A minibinder against a DUF2007 domain-containing protein

The target is a DUF2007 domain-containing protein from Methanomicrobiaceae.

Target sequence: MVIRVHEQKDLIEKVKLVFSNYTDLDIVMGELASLGFLRTGGNPDILALENTELELYIHINIDNNEKILNYEVLTFDDIKKSLE

Starting binder: SEEEEEEREYYREFNQYLKELTGDPKERAQFFWVFMRMPREKQKKMLKFLKKVVEAKRENGEEIDEEGERAVREMDKEYRRAGEKVLEAYEER

Computed backbone of the complex, before any changes:
């Protein structure tokens, strides 16, 4: 199994730019969808998205008014290491 | 319905307990990734352990008694087991 590391790093930077450029959740979700991310889960306070091809996970914390509080971008390798 | 409201409260409790468990947002994201891929039955079990750990912390501050330490070990065990299964499935595709 080989991940395209260059493309993964490039996509991470694009994700950071989306959150840097936009504060509106609907716009952010649209921009992330255009980058190949699909919503895979969540609950009232959390939105979870994945780009499975490049093995990336985005975790977005939101408040009661759907305002973005913060986010995390993780690789599947990051998650693997947490299990060791 | 009552089931939908109960489920929303269930996830809000999980989110609050997870924040109290660890201040590291990356650790919370990692845990959530695994948690949402667990069967509902395992999710309930995991929440039970999480509640015990957090309640022990509230009562004893940073010092956790033996029951709290046991809950941490069981929670870690379930987290690792579930996470390994999910990642194995991705590697097989």
């Amino acid at each position: 199994m080989v991940i395209r590391v260059h493309e993964q790093k490039d996509l991470i930077e694009k994700v950071k730019l989306v959150f840097s450029n936009y504060t509106d959740l609907d716009i952010v979700m649209g921009e992330l969808a255009s980058l190949g991310f699909l919503r895979t889960g969540g609950n009232p306070d959390i939105l979870a998205l994945e780009n499975t091809e490049l093995e990336l996970y985005i975790h977005i914390n939101i408040d009661n008014n759907e305002k973005i509080l913060n986010y995390e971008v993780l690789t599947f390798d990051d998650i693997k290491k947490s299990l060791e | 319905s009552e089931e939908e409201e109960e489920e929303r409260e269930y996830y809000r409790e999980f989110n609050q307990y997870l924040k109290e468990l660890t201040g590291d947002p990356k650790e919370r994201a990692q845990f959530f990734w695994v948690f949402m891929r667990m069967p509902r039955e395992k999710q309930k079990k995991m929440l039970k352990f999480l509640k015990k750990v957090v309640e022990a912390k509230r009562e004893n501050g940073e010092e956790i008694d033996e029951e709290g330490e046991r809950a941490v070990r069981e929670m870690d065990k379930e987290y690792r087991r579930a996470g390994e299964k999910v990642l194995e499935a991705y590697e097989e595709r």

All structures and outcomes here are computed predictions, and none has been confirmed by experiment.

Round 1 makes p.Asn15Tyr and p.Tyr79Asp in the starting binder, and the prediction, in short, is far worse. Originally, Asn15 in helix 1 hydrogen-bonds to target Asn43 and Asp45, while Tyr79 in helix 4 hydrogen-bonds to target Ser82 and rests against Leu83. The variant cannot be placed reliably on the target, and either change could be responsible.

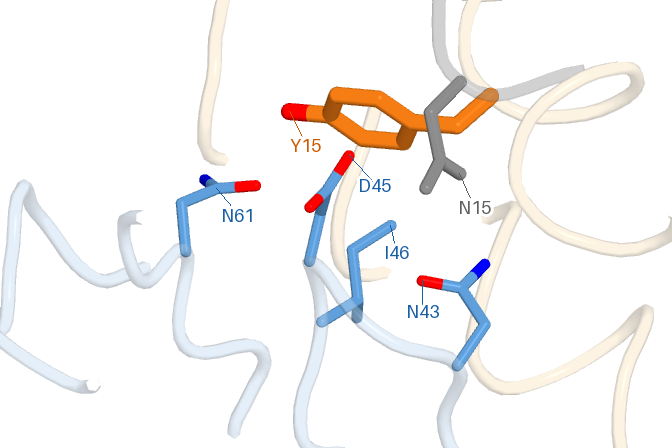
Binder change p.Asn15Tyr laid onto the earlier pose, with the old side chain in gray, the new in orange, and target Asn43, Asp45, Ile46 and Asn61 in blue. In every panel, a dashed line is a polar contact in that particular model; only those that persist from model to model count as bonds in the text.

Round 2, p.Tyr79Asp with p.Glu84Lys in the binder, greatly weakens predicted binding. Binder Glu84 in helix 4 only grazes target Leu83, and again no dependable pose emerges. Suspicion falls on position 79, where a short, charged aspartate is a poor substitute for a ring lying against leucine.

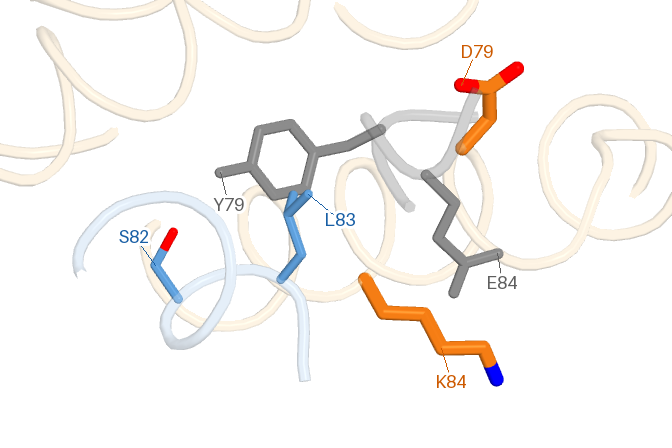
Changes p.Tyr79Asp and p.Glu84Lys with target Ser82 and Leu83.

Assuming the binder acquires p.Asn15Gly and p.Tyr79Ser, as in round 3, the complex is expected to be far less stable. Its geometry is uncertain. Glycine can destabilize a helix, and serine keeps a hydroxyl without tyrosine's reach or ring. The losses so far all involve removing binder Tyr79, which suggests that it matters, although it never changes alone.

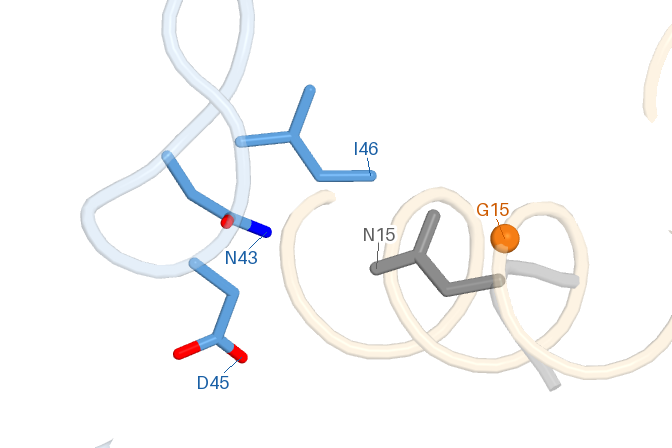
Change p.Asn15Gly with target Asn43, Asp45 and Ile46.

In round 4, the complex with the binder bearing p.Phe32Leu and p.Arg37Asn is predicted to be looser than with the running best. Both sit in helix 2, where Phe32 lies against target Gly42, Asn43, Ile46 and His59, and Arg37 forms a salt bridge with target Glu50. The variant has no trustworthy pose, but losing the broad ring, the positive charge or both could explain the drop.

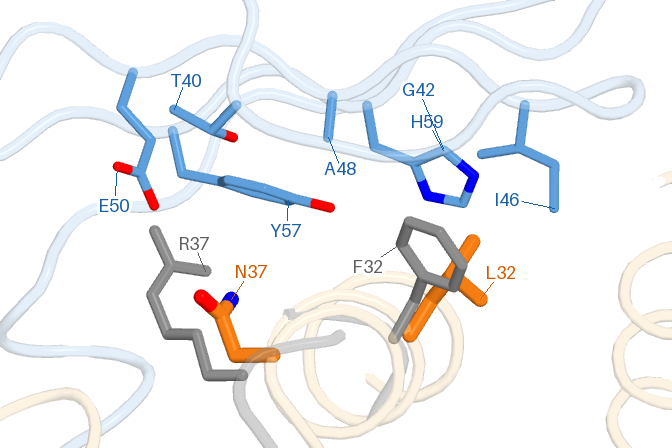
Changes p.Phe32Leu and p.Arg37Asn with target residues including Gly42, Ile46, Glu50 and His59.

Round 5 brings the p.Lys26Arg and p.Glu91Ile variant: it is predicted to bind about the same. In helix 2, Arg26 keeps lysine's contact with target Leu74 and adds salt bridges to Glu72 and Asp78 and a hydrogen bond to the Val73 backbone. In helix 4, Ile91 gives up glutamate's salt bridge to target Lys80. The effects may cancel, or both may be small. The starting design remains the running best.

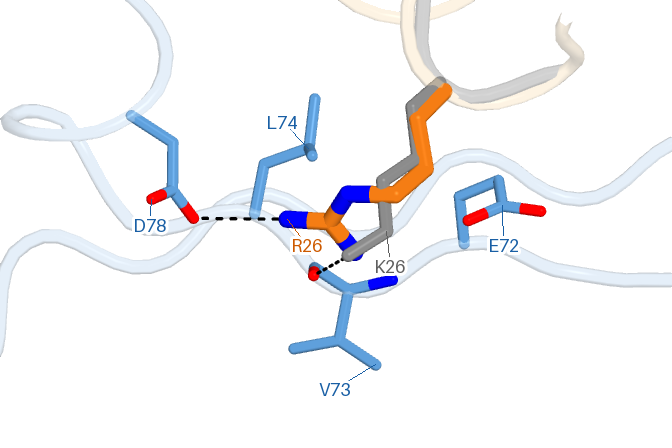
Change p.Lys26Arg with target Glu72, Val73, Leu74 and Asp78.

Round 6 modifies the binder through p.Arg8Gln and p.Phe31Tyr, and its predicted affinity rises. Gln8 in helix 1 settles against target Asn43, whereas arginine had no lasting contact. Position 31 in helix 2 makes no stable contact with either ring. Meanwhile, binder Asn15 loses its hydrogen bond to target Asp45, and binder Gln30 eases off target Ser82. A neutral amide may suit the Asn43 region, but the contacts do not settle the cause. Both changes are carried forward.

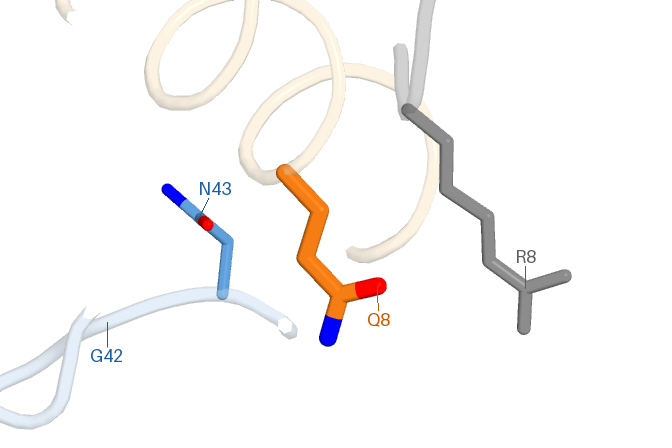
Change p.Arg8Gln with target Gly42 and Asn43, the old binder laid onto the new pose.

Round 7 tries p.Pro25Ala and p.Glu91Ser, and in a word the prediction is neutral. Alanine in helix 2 meets target Glu72 as proline did, while Ser91 loses the salt bridge to target Lys80. That bridge, near the binder's end, seems to contribute little. Neither change is kept.

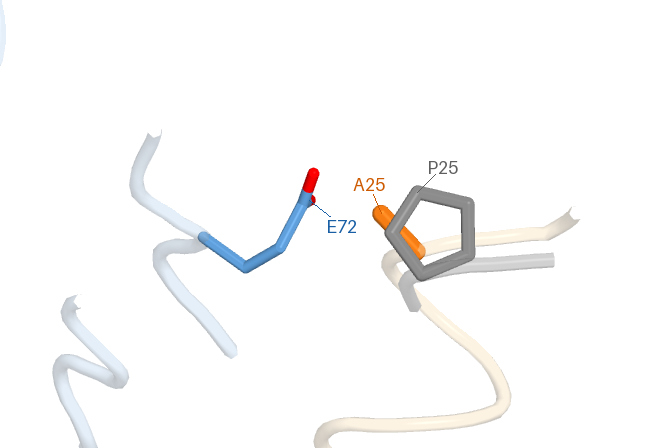
Change p.Pro25Ala with target Glu72.

Round 8, p.Trp33Asn with p.Leu87Trp in the binder, sharply weakens modelled binding. Trp33 in helix 2 nestles among target Tyr57, Phe76 and Ile79, but asparagine reaches only Tyr57. Trp87 in helix 4 retains leucine's contacts with target Phe76 and Lys80, and binder Ala29, Met36 and Arg80 each lose some packing. A small polar residue probably leaves this hydrophobic patch poorly covered, though the added bulk at 87 may also hurt.

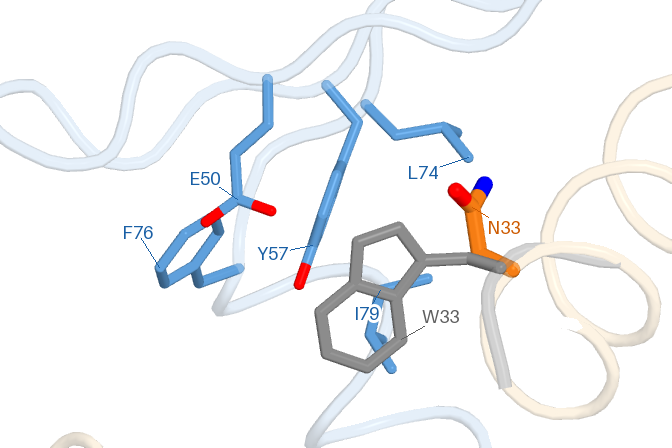
Change p.Trp33Asn with target residues including Tyr57, Phe76 and Ile79.

If the binder takes on p.Tyr79Phe and p.Tyr90Trp, as in round 9, the complex is expected to be much less stable. In the running best, these helix 4 tyrosines combine hydrogen bonding with packing: Tyr79 bonds to target Ser82 beside Leu83, and Tyr90 bonds to target Glu50 while touching Thr52 and Phe76. The variant has no reliable placement. Since both replacements are aromatic, the missing hydroxyls or tryptophan's size are plausible causes.

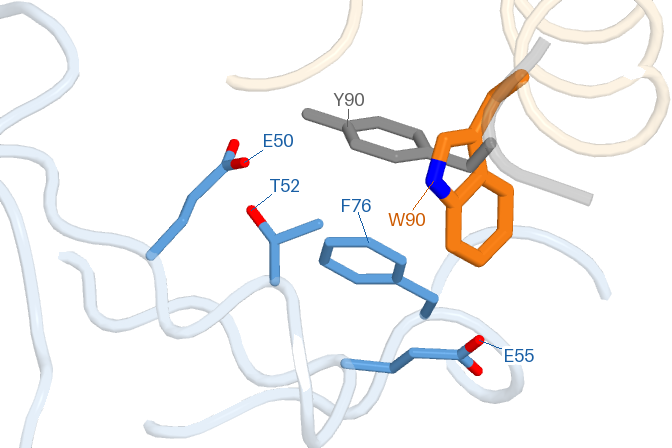
Change p.Tyr90Trp with target Glu50, Thr52, Glu55 and Phe76.

In round 10, the complex with the binder bearing p.Arg12Thr and p.Leu87Trp is modelled as looser than with the running best. Position 12 in helix 1 only skims target Asn43, Pro44 and Asp45, before and after. Trp87 adds target Ile79 to its contacts, but binder Trp33 loses touch with target Phe76. The tryptophans may be competing for the same patch.

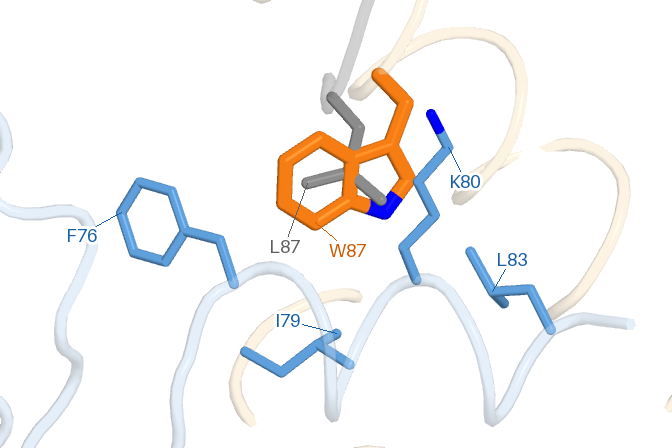
Change p.Leu87Trp with target Phe76, Ile79, Lys80 and Leu83.

Round 11 gives the p.Asn15Ile and p.Gln30Ala variant: its computed binding is about the same. Ile15 leans on target Ile46, as Asn15 does by this stage. Ala30 in helix 2 trades glutamine's glancing contacts for packing against target Ile79. Binder Ala29 gains target Leu74, while binder Arg80 loses its packing against target Leu83. Neither amide seems essential here, and the running best stands.

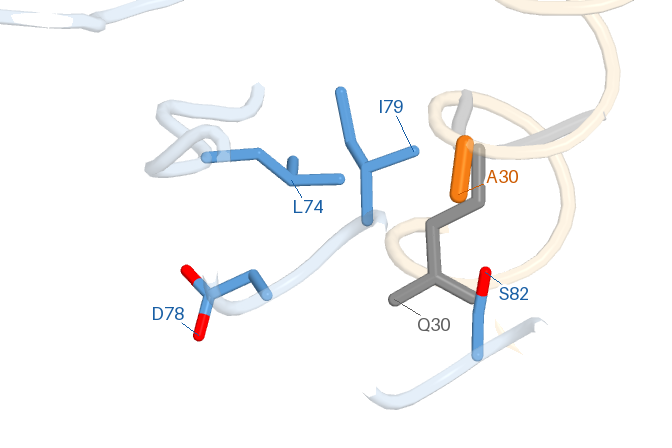
Change p.Gln30Ala with target Leu74, Asp78, Ile79 and Ser82.

Round 12 alters the binder through p.Tyr11Glu and p.Trp33Phe, and its expected affinity rises. Glu11 in helix 1 keeps tyrosine's contact with target Gly42 but not Asn43. Phe33 covers target Tyr57, Phe76 and Ile79 as tryptophan did. Binder Gln30 and Tyr79 gain packing against target Ser82, and binder Phe32 against target Gly42, while binder Met36 leaves target Tyr57 and the bridge to target Lys80 opens. The smaller ring may let the helices seat better, though Glu11 could also contribute. Both changes join the running best.

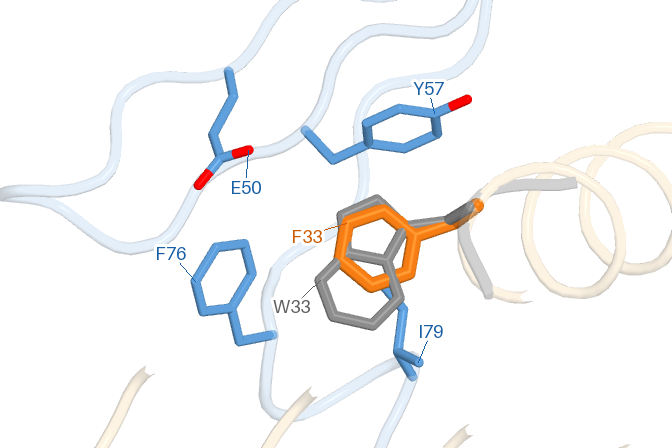
Change p.Trp33Phe with target Glu50, Tyr57, Phe76 and Ile79.

Round 13 makes p.Gln16Arg and p.Arg28Gln, and the prediction is best summed up as neutral. Position 16 in helix 1 has no lasting target contact in either form. Gln28 in helix 2 just brushes target His59 and Asn61, where arginine made no regular contact, and binder Phe32 slips off target Gly42. These positions look peripheral, and the changes are dropped.

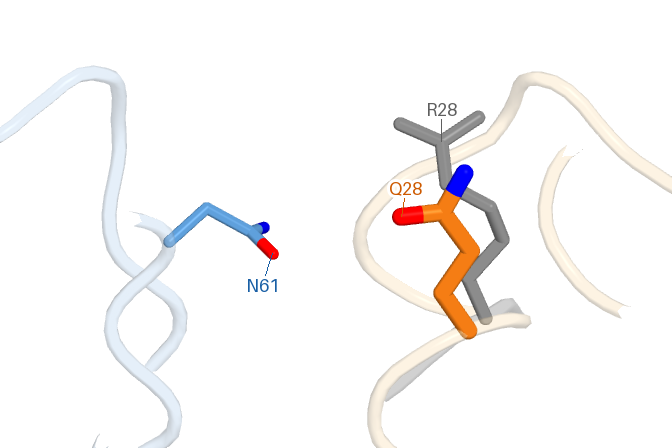
Change p.Arg28Gln with target Asn61.

Round 14, p.Gln16Arg with p.Glu91Arg in the binder, leaves predicted binding about as it is. Glu91 now only grazes target Lys80, and neither new arginine engages the target. Tolerance of a charge reversal again suggests that position 91 matters little. The running best is unchanged.

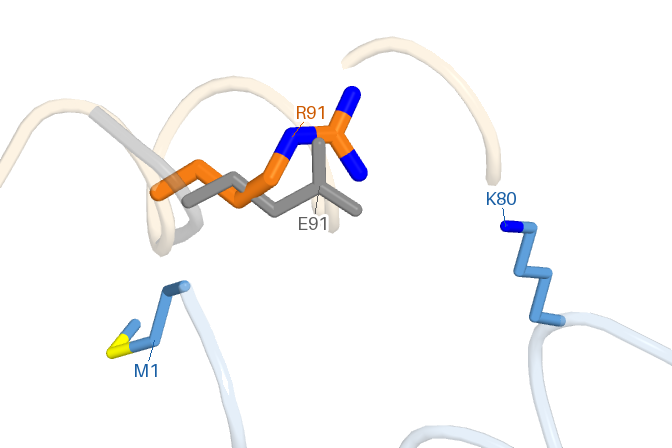
Change p.Glu91Arg with target Met1 and Lys80.

Should the binder acquire p.Arg80Tyr and p.Glu84Asn, as in round 15, the complex is predicted to be far less stable. Arg80 in helix 4 lies against target Leu83 and hydrogen-bonds to its backbone; tyrosine keeps only the packing. Binder position 84 stays in marginal contact with that leucine. Elsewhere, binder Tyr79 and Tyr90 lose some packing, and new contacts from binder Glu11, Met36 and Glu91 do not rescue the variant. Arginine plausibly suits the exposed carbonyls at the end of the target's helix.

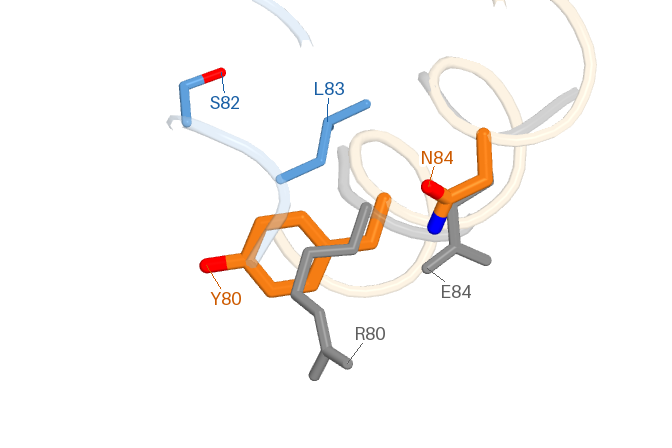
Changes p.Arg80Tyr and p.Glu84Asn with target Ser82 and Leu83.

In round 16, the complex with the binder bearing p.Lys26Arg and p.Asp76Lys is predicted to be tighter than with the running best. Lys26 simply rests against target Leu74 and Asp78, whereas arginine's branched, charged tip bridges Glu72 and Asp78 and bonds to the Val73 backbone. Binder position 76 in helix 4 has no persistent contact either way. The arginine network is an appealing explanation, but it also formed in round 5 without a gain, so the partner change or intervening changes probably matter. Both changes are kept.

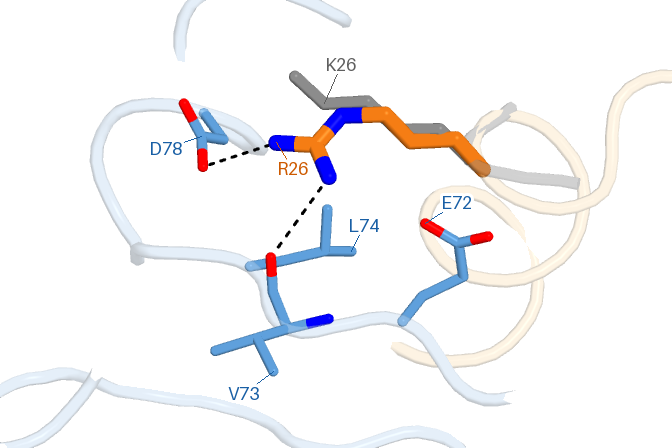
Change p.Lys26Arg with target Glu72, Val73, Leu74 and Asp78.

Round 17 produces the p.Met36Ile and p.Tyr90Lys variant: it is expected to bind about as well. Ile36 in helix 2 loosens methionine's contact with target Ala48. Lys90 replaces the hydrogen bond to target Glu50 with a salt bridge, keeping Phe76 but losing Thr52. Binder Glu11 and Phe32 gain contact with target Gly42, and binder Arg37 bonds to target Thr40. Lysine apparently covers much of tyrosine's role, but the pair is not adopted.

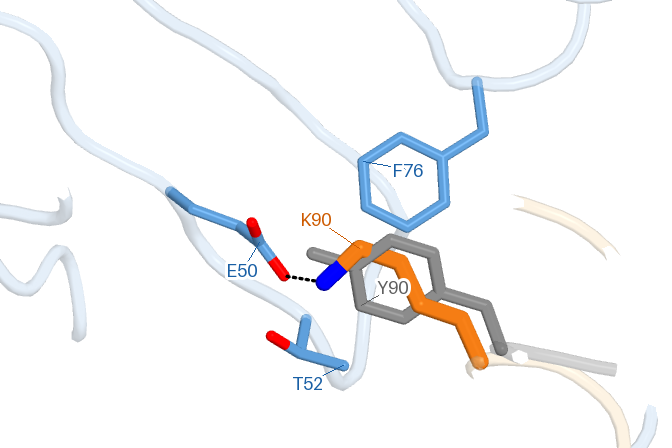
Change p.Tyr90Lys with target Glu50, Thr52 and Phe76.

Round 18 modifies the binder through p.Pro25His and p.Arg28Gln, and its computed affinity holds steady. His25 lies against target Asn70 and Glu72, where proline by now only skims Glu72, and Gln28 gains a faint contact with target Asn61. Extra contact at this edge seems to add little, and neither change is retained.

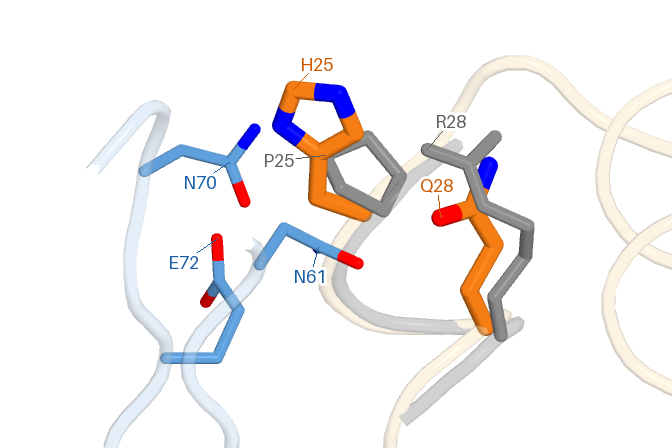
Changes p.Pro25His and p.Arg28Gln with target Asn61, Asn70 and Glu72.

The overall best is the round 16 design, carrying p.Arg8Gln, p.Tyr11Glu, p.Lys26Arg, p.Phe31Tyr, p.Trp33Phe and p.Asp76Lys. It is predicted to bind far better than the start, with a confidently modelled interface.

Final binder: SEEEEEEQEYEREFNQYLKELTGDPRERAQYFFVFMRMPREKQKKMLKFLKKVVEAKRENGEEIDEEGERAVREMKKEYRRAGEKVLEAYEER

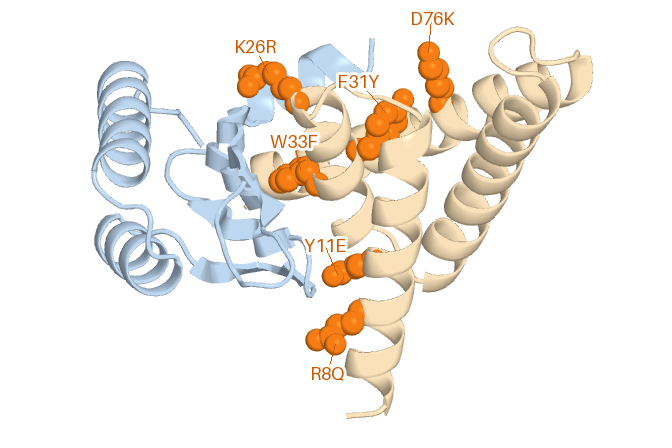
The whole final complex, with the target in pale blue, the binder in pale orange and side chains that differ from the start as orange spheres.

The predictions favor an interface carried by binder helices 2 and 4, although paired changes make each preference an inference. In helix 2, they favor an aromatic ring at 33 for target Tyr57, Phe76 and Ile79, with phenylalanine sufficient, and Phe32 against target Ile46 and His59. Positive residues flank these rings: Arg26 meets target Glu72 and Asp78, and Arg37 meets target Glu50. In helix 4, they favor Tyr79 and Arg80 for target Ser82 and Leu83, leucine at 87 for target Phe76, Ile79 and Lys80, and a residue at 90 that both bonds to target Glu50 and touches Phe76, as tyrosine or lysine can.

Binder positions 16, 25, 28 and 91 appear tolerant. The predictions argue against replacing Tyr79 or Arg80, putting a small polar residue at 33, introducing tryptophan at 87 or 90, or giving up Phe32 and Arg37 together.